The target was a carbonic anhydrase from Actinomycetes: MPDRFATILTCIDGRIQRPLDEWTRAHLDVDYVDTITEPGPESAVVSGDGLAALMAKVRVSQDAHGSRVLVIAGHSDCAGNPVSDDEHRRQLRAAATRLAAQLPGTRILALHAGTCGAGCWAPTLVAEVVAGATAAD

The starting binder was a 70-residue miniprotein: MEEAIEKVFKAVQKGDKEEILKILEENKETIKFEIEIYKNDEEFSKIEGVVEAYKFYTKDGNEIYIFFFK

In silico complex, binder last:
Amino acid sequence: MPDRFATILTCIDGRIQRPLDEWTRAHLDVDYVDTITEPGPESAVVSGDGLAALMAKVRVSQDAHGSRVLVIAGHSDCAGNPVSDDEHRRQLRAAATRLAAQLPGTRILALHAGTCGAGCWAPTLVAEVVAGATAAD
Amino acid sequence: MEEAIEKVFKAVQKGDKEEILKILEENKETIKFEIEIYKNDEEFSKIEGVVEAYKFYTKDGNEIYIFFFK
């Protein structure tokens, strides 16, 4: 019985949790999503502040559940990273690239959840990044 | 649907650069791609040891980046 997992590193904001979970399950064809939260996680990854602790949680998901796809998600109106949506997207691409470098062989998907009206949050894929597995000698 | 893309990801996991280029060339009518983007890409220039990077687009216009280290 193959349980398939994705990992998501997302903001603490409750408004985006269901839209992100639904997008991830639908687009990645997974049964479960392991969730890790950090206020403004794209900013944390880009800055490196607290990154080691976040990576330790990602590795628990990988080791326990075999996840090899990681979503990094940001969103409009983020208290933990109060910048423009264009800057959110730039940081998300940068964060995905840096995460891929730390996790060769893991597919990193950068998502941005923008607003689509009252109570509406719509994820869009900013980029997908993957580093080739490190070759042994 | 993107069977070619899934084959690319599998080849990336093996580090098989020749297979990646073969898949992309075989699918060039449905996949647009760029090679050696690491020289001009702001984010890859910040990562130590990047020697090759590729960018391609899915039919839906999504951007996919693949890179390798020394």

The site was a target strand around L125–G132 and the neighboring helix spanning R90–A101. The binder's third strand paired with that strand, its loop at 41–47 lay against the helix, and its first helix covered target R107, E128 and V130. All structures and binding outcomes here came from computation, not experiment.

Each mutant was compared with the baseline, the best design up to that point. Mutated positions always belong to the binder.

## K10E/F69Q

Helix residue K10 had no steady target contact, while F69, on the third strand, rested on target A101. The calculation favored this mutant, which became the baseline. Q69 still touched A101 and E10 stayed free, so an aromatic ring seemed unnecessary at 69, though the contacts did not explain the gain.

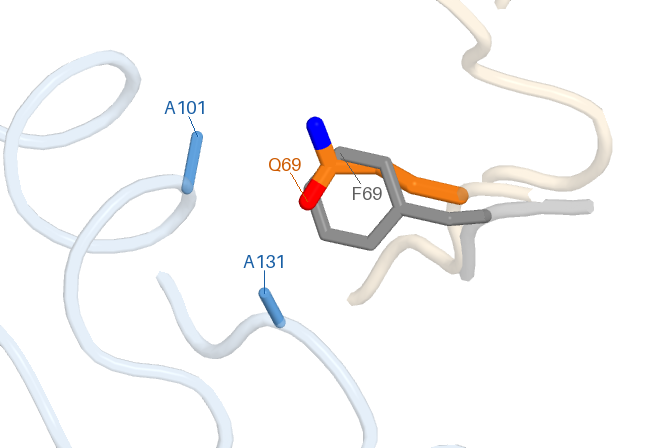
F69Q near target A101 and A131, with the old side chain gray, the new one orange and target residues blue. In every panel, a dashed line is a polar contact in that particular model; only those that persist from model to model count as bonds in the text.

## D41H/E42Q

In the loop, D41 formed a salt bridge with target R93, and E42 had no regular partner. The pair was strongly disfavored. Neither new residue held a contact, although binder E43 took over R93. Removing two negative charges beside an arginine-rich helix may have been costly.

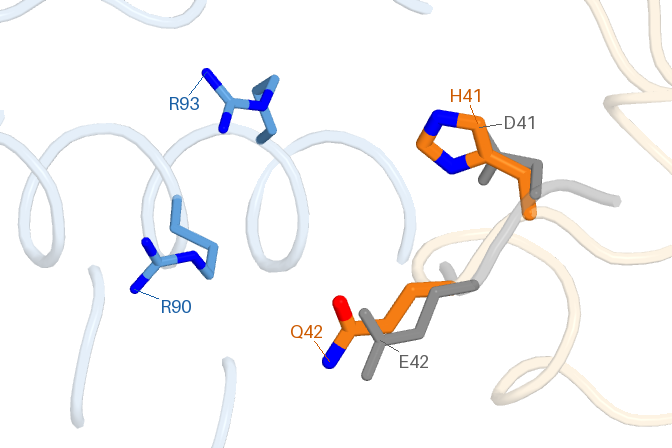
D41H/E42Q with target R90 and R93.

## V12I/F67A

Helix residue V12 touched target V130, and strand residue F67 lay across target A100, A101 and V129–A131. The calculation disfavored the change. I12 still met V130 and A67 kept its backbone hydrogen bonds, but its packing shrank to A131 alone, probably leaving a hydrophobic patch unfilled.

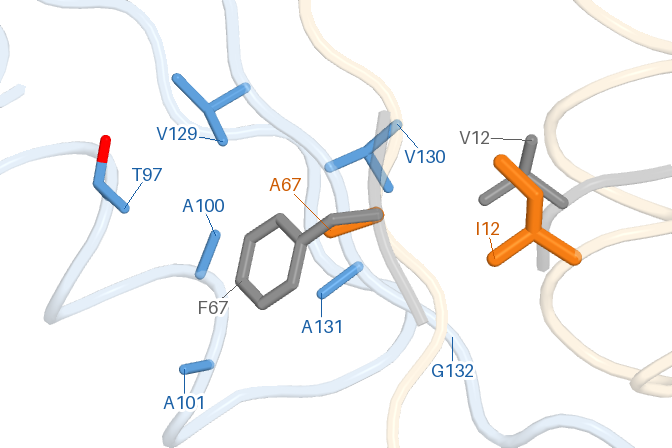
F67A and V12I with target A100, A101 and V129–G132.

## I47D/E63T/F68T

Loop residue I47 packed against target T97 and R98. On the strand, E63 paired its backbone with target E128, and F68 touched G132. This mutant was heavily disfavored. The binder adopted another pose, with T63 bonding to V130 and both D47 and T68 out of contact. Losing two hydrophobic side chains may have let it slip.

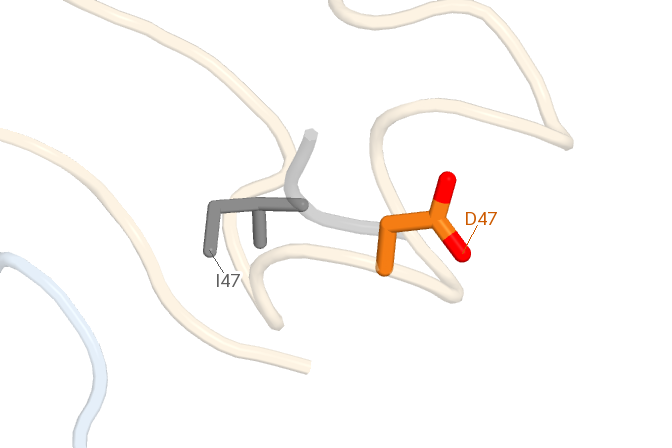
I47D, with the old binder laid onto the new pose and no target residue near enough to draw.

## E42R/F44Y

E42 had no lasting contact, and its loop neighbor F44 leaned on target T97. The calculation came out strongly against the pair and found no reliable binding mode. An arginine near target R90 and R93 could have been repelled, but the added hydroxyl at 44 might also have mattered.

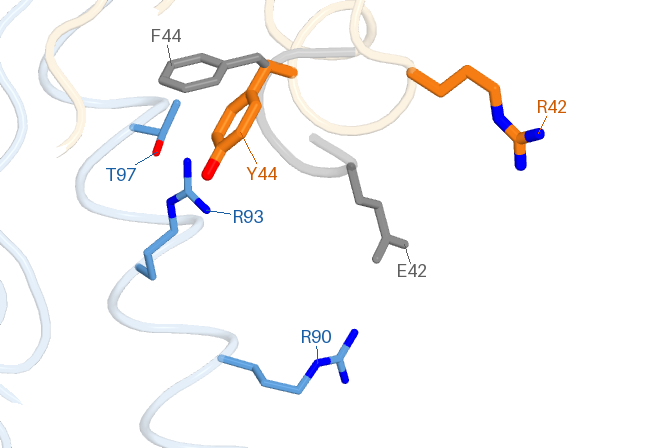
F44Y and E42R laid onto the earlier pose, with target R90, R93 and T97.

## Q13R/K46G/Y65I

Helix residue Q13 hydrogen-bonded to the backbone of target G105, and loop residue K46 sat near the like-charged target R98. Y65 packed on target R93, A127 and V129 while pairing with E128 and V130. The calculation was indifferent, so the baseline stood. R13 kept its bond, G46 only grazed R98, and I65 retained the pairing and V129, suggesting that the ring was dispensable.

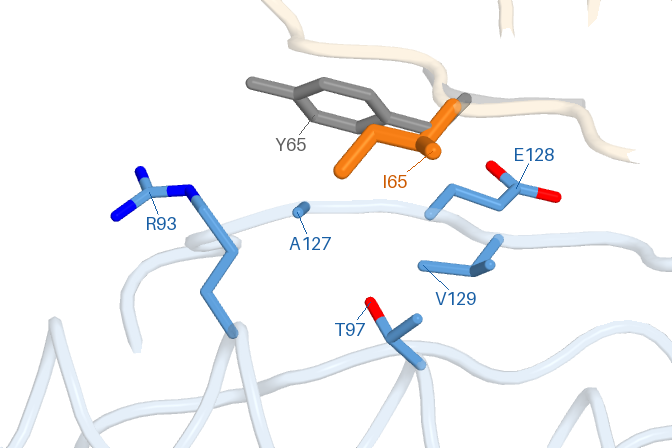
Y65I with target R93, T97 and A127–V129.

## F9I/E63Y/F68I

Helix residue F9 covered target R107, E128 and V130, E63 paired with E128, and F68 touched G132. The trio was sharply disfavored, with no dependable pose. Isoleucine may have been too small to replace F9, though the three effects could not be separated.

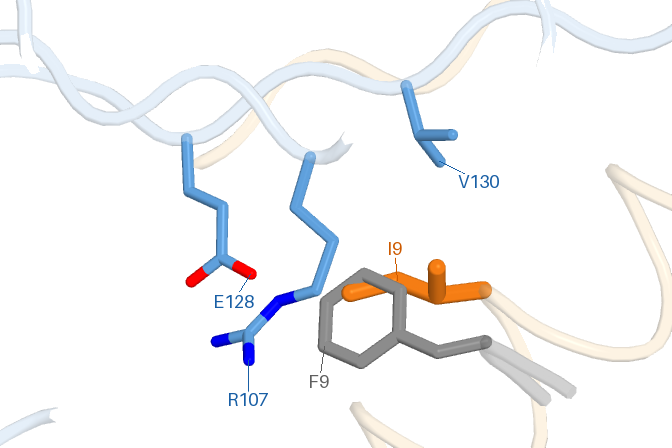
F9I with target R107, E128 and V130.

## K46G/I66V/K70R

K46 lay near target R98, strand residue I66 brushed target V130, and terminal K70 was free. This combination was disfavored. G46 and R70 had no steady contacts, V66 still brushed V130, and binder F67 lost its packing there. That loss had also accompanied the neutral Q13R/K46G/Y65I, so the cause was unclear.

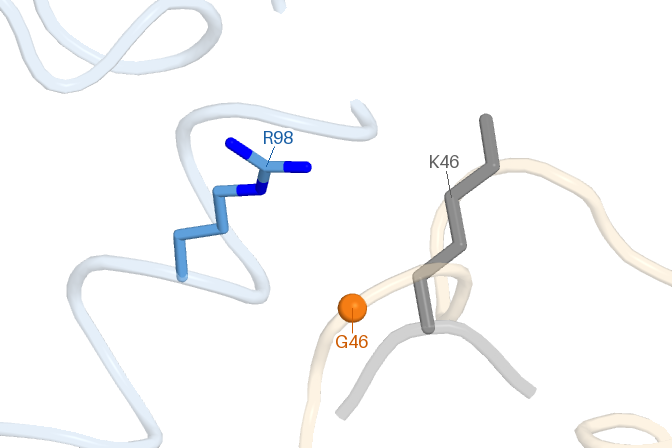
K46G with target R98.

## Q13R/K46G

These mutations returned without Y65I, at the positions facing target G105 and R98. The calculation was again neutral. R13 preserved the G105 bond, and binder E43 replaced D41 as the partner of target R93. Since the result was similar with or without Y65I, that mutation appeared to matter little here.

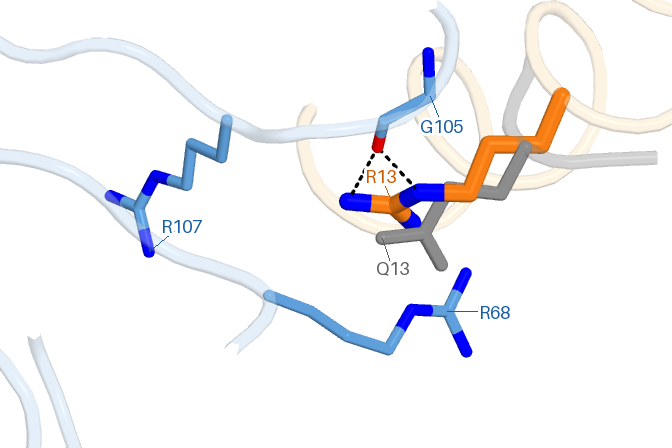
Q13R with target R68, G105 and R107.

## E43D/F44L/F67Q

E43 lay against target R93 and A94, F44 against T97, and F67 across the patch between helix and strand. The mutant was strongly disfavored and could not be placed with confidence. A polar glutamine probably suited that hydrophobic patch poorly, and the shorter loop side chains may have added to the loss.

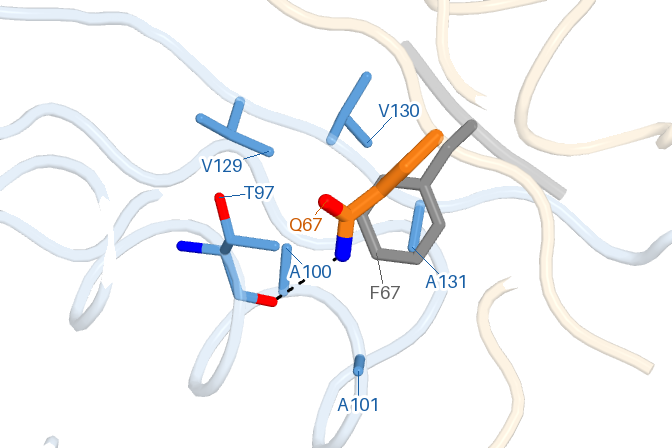
F67Q with target T97, A100, A101 and V129–A131.

## D41S/Y65P/F67R

D41 bridged to target R93, while Y65 and F67 bonded to the backbone of target E128, V130 and G132. The calculation disfavored this set by a wide margin, yielding no credible pose. Proline lacks the backbone NH used in strand pairing, and arginine would bring charge into a nonpolar site, so either could have been responsible.

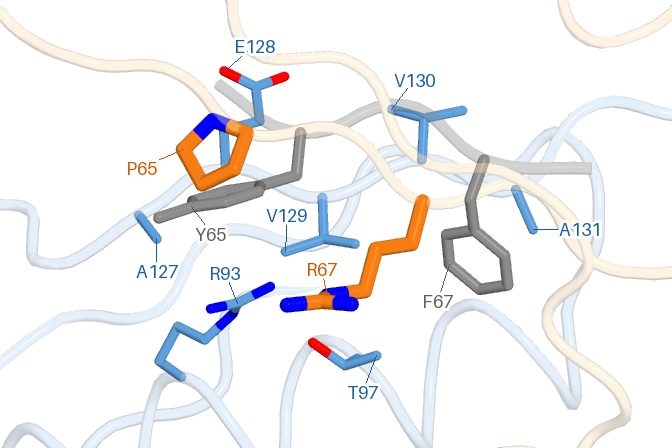
F67R and Y65P laid onto the earlier pose, with target R93, T97 and A127–A131.

## Q13R/E43I/I47V

Q13 bonded to target G105, E43 touched R93 and A94, and I47 touched T97 and R98. Favored by the calculation, this mutant became the baseline. I43 packed on R93 and T97 and made a backbone hydrogen bond to T97, while V47 reached T97 and A101. Binder E63 took over the R93 salt bridge from D41. R13 kept its bond and had appeared in neutral mutants, so a closer hydrophobic fit of the loop seemed the likelier reason.

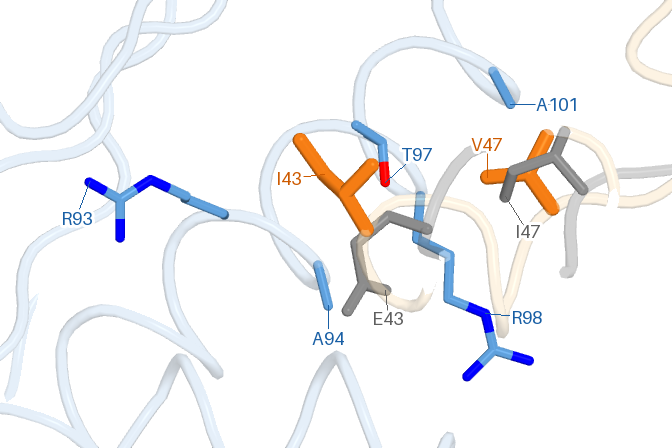
E43I/I47V with target R93, A94, T97, R98 and A101.

## Y54F/Y65I/I66V

Y54, on the second strand, had no steady target contact. Y65 packed on target A127 and V129, and I66 skimmed V130. The calculation favored the trio, and all three were carried forward. I65 kept the strand pairing and V129, F54 and V66 added no contacts, and binder V51 newly touched target T134. Isoleucine and valine suit strands, but Y65I and I66V had appeared in mutants that brought no gain, so no single mutation could be credited.

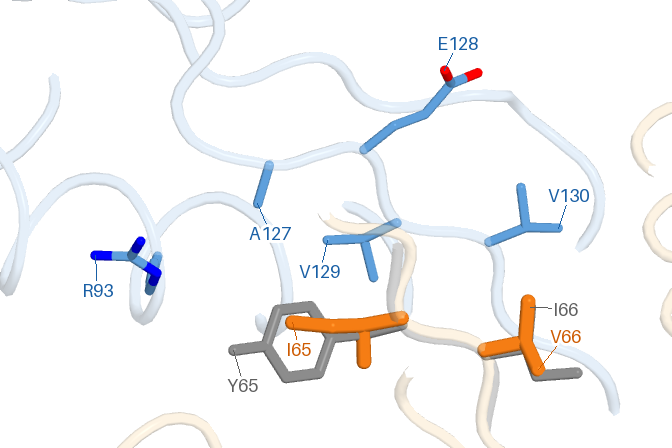
Y65I/I66V with target R93 and A127–V130.

## I5V/K39I

Neither helix residue I5 nor loop residue K39 had a steady target contact. The pair was neither favored nor disfavored, and was not kept. Both replacements stayed off the target. Binder V51 lost its touch on target T134, which suggested that this contact was minor.

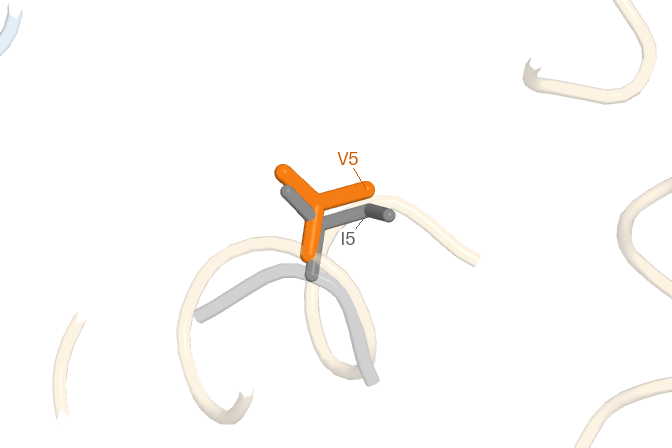
I5V, with no target residue near enough to draw.

## E6Q/F9R/E42Y

Helix residue E6 grazed target R107, F9 covered R107, E128 and V130, and E42 now formed a salt bridge with R90. The calculation strongly disfavored the result. Q6 lost contact, and R9 bridged to E128 but left V130 and sat beside the positive R107. Y42 packed on R90 and A94 without the salt bridge. Lost hydrophobic cover and a poorer charge match probably outweighed the new ion pair.

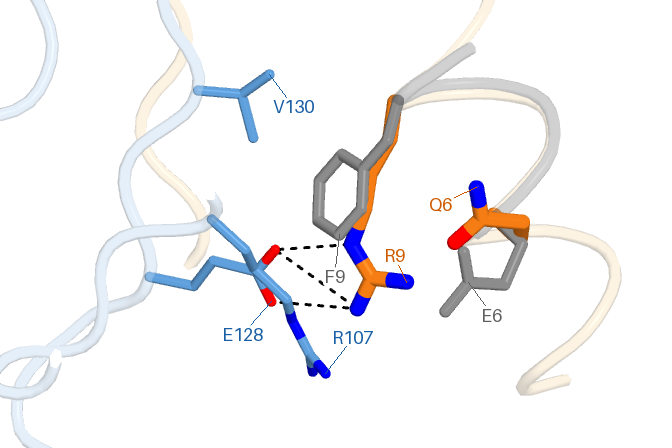
F9R and E6Q with target R107, E128 and V130.

## V66H/F67M

V66 lightly touched target V130, and F67 packed on T97, A100, A101, V129 and A131. This pair was heavily disfavored, with no trustworthy pose. Flexible methionine may have filled the patch less well than a flat ring, or histidine may have disturbed the strand.

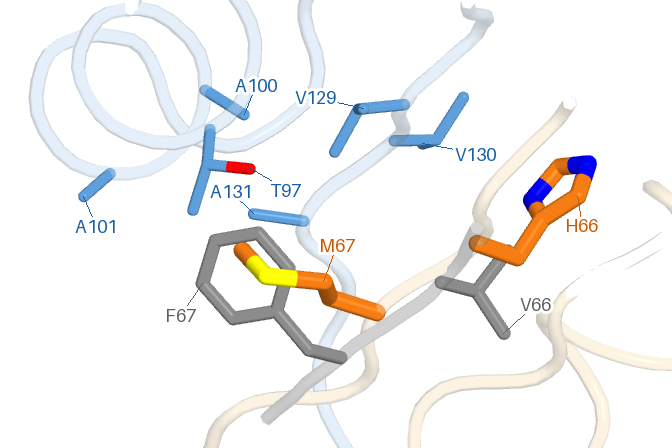
F67M and V66H with target T97, A100, A101 and V129–A131.

## I43Y/E63F/I65R

I43 packed on target R93 and T97, E63 bridged to R93, and I65 touched V129. The calculation went firmly against the mutant and settled on no convincing arrangement. Removing an acid and adding an arginine near R93 probably made a poor match, and Y43 may have crowded the site.

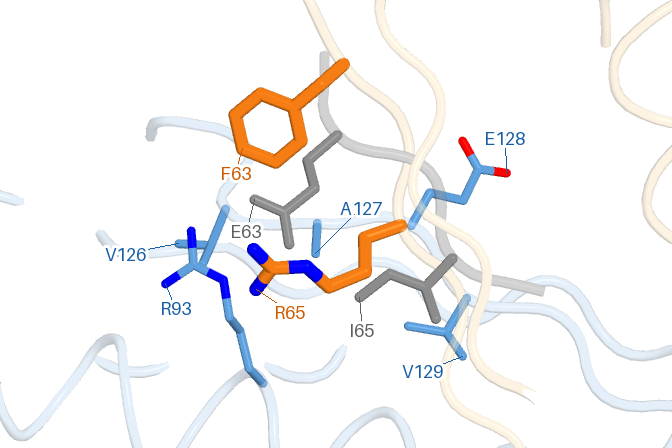
E63F/I65R laid onto the earlier pose, with target R93 and V126–V129.

## E63Q/I65Q/Q69V

All three positions paired with the target backbone, and their side chains met target R93, V129 and A101, respectively. The set was strongly disfavored. The pairing survived, as did the V129 and A101 contacts, but Q63 lost the R93 salt bridge and binder E42 lost R90. Backbone bonds alone apparently could not make up for the missing ion pairs and a more polar residue at 65.

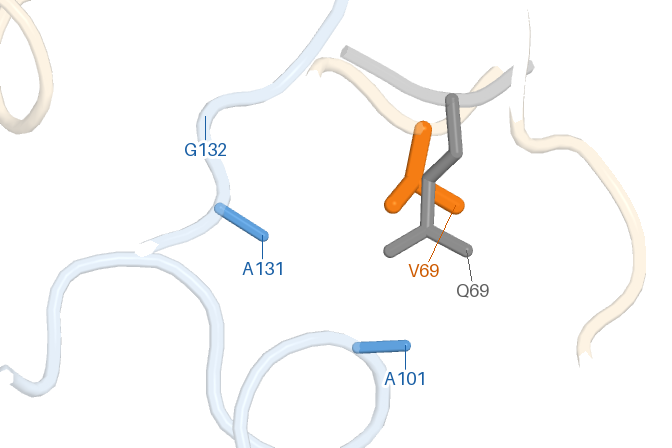
Q69V with target A101, A131 and G132.

## F44Y/K46E/I64Y

F44 rested on target T97, K46 packed on target V46 and R98, and strand residue I64 grazed target E128. The calculation disfavored this mutant. E46 gained a salt bridge with R98 and Y64 packed on E128, but Y44 left T97, and binder I43 lost its R93 packing and T97 hydrogen bond. The loop seemed to lose more than the new contacts returned.

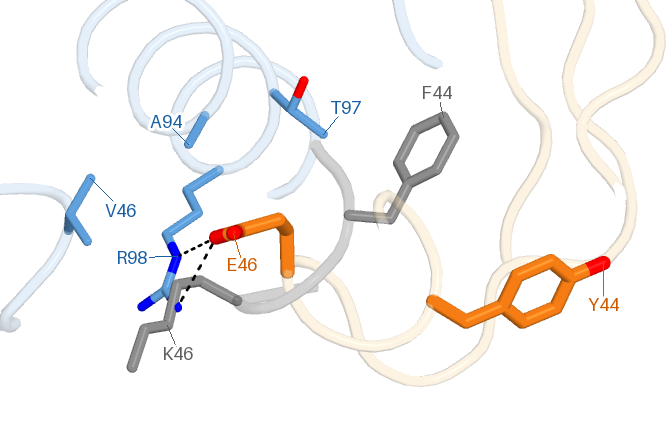
K46E and F44Y with target V46, A94, T97 and R98.

## What the target wants

The best design came from Y54F/Y65I/I66V, on top of K10E/F69Q and Q13R/E43I/I47V. The calculation favored it greatly over the start and modelled its interface with confidence.

Final sequence: MEEAIEKVFEAVRKGDKEEILKILEENKETIKFEIEIYKNDEIFSKVEGVVEAFKFYTKDGNEIIVFFQK

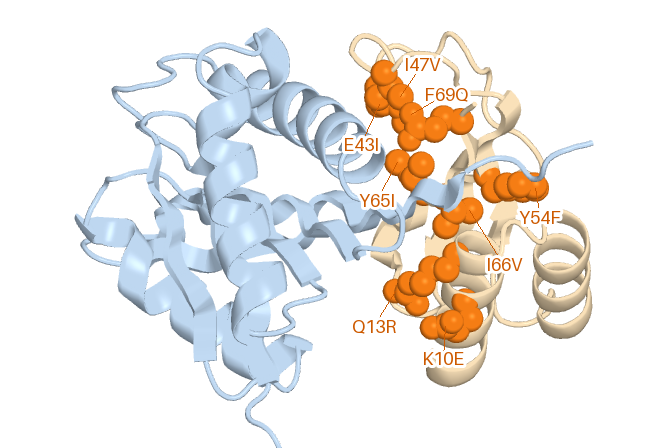
The final complex, with the target pale blue, the binder pale orange and side chains changed from the start as orange spheres.

The predictions favored an unbroken binder strand at 63–69, paired with target E128, V130, G132 and T134. They favored phenylalanine at 67, between the target's helix and strand, and at 9, over R107, E128 and V130. Every mutant replacing either ring was disfavored, although each carried other mutations too.

Against target T97 and A101, the preferred loop was hydrophobic, with I43, F44 and V47. Acidic E42 and E63 complemented target R90 and R93. Position 65 accepted tyrosine or isoleucine over V129, and either glutamine or arginine at 13 reached G105.

The predictions argued against proline in the pairing strand, polar replacements at 9, 47, 65 and 67, tyrosine at 44, and added positive charge near R90 and R93. A new salt bridge did not rescue mutants that gave up hydrophobic packing.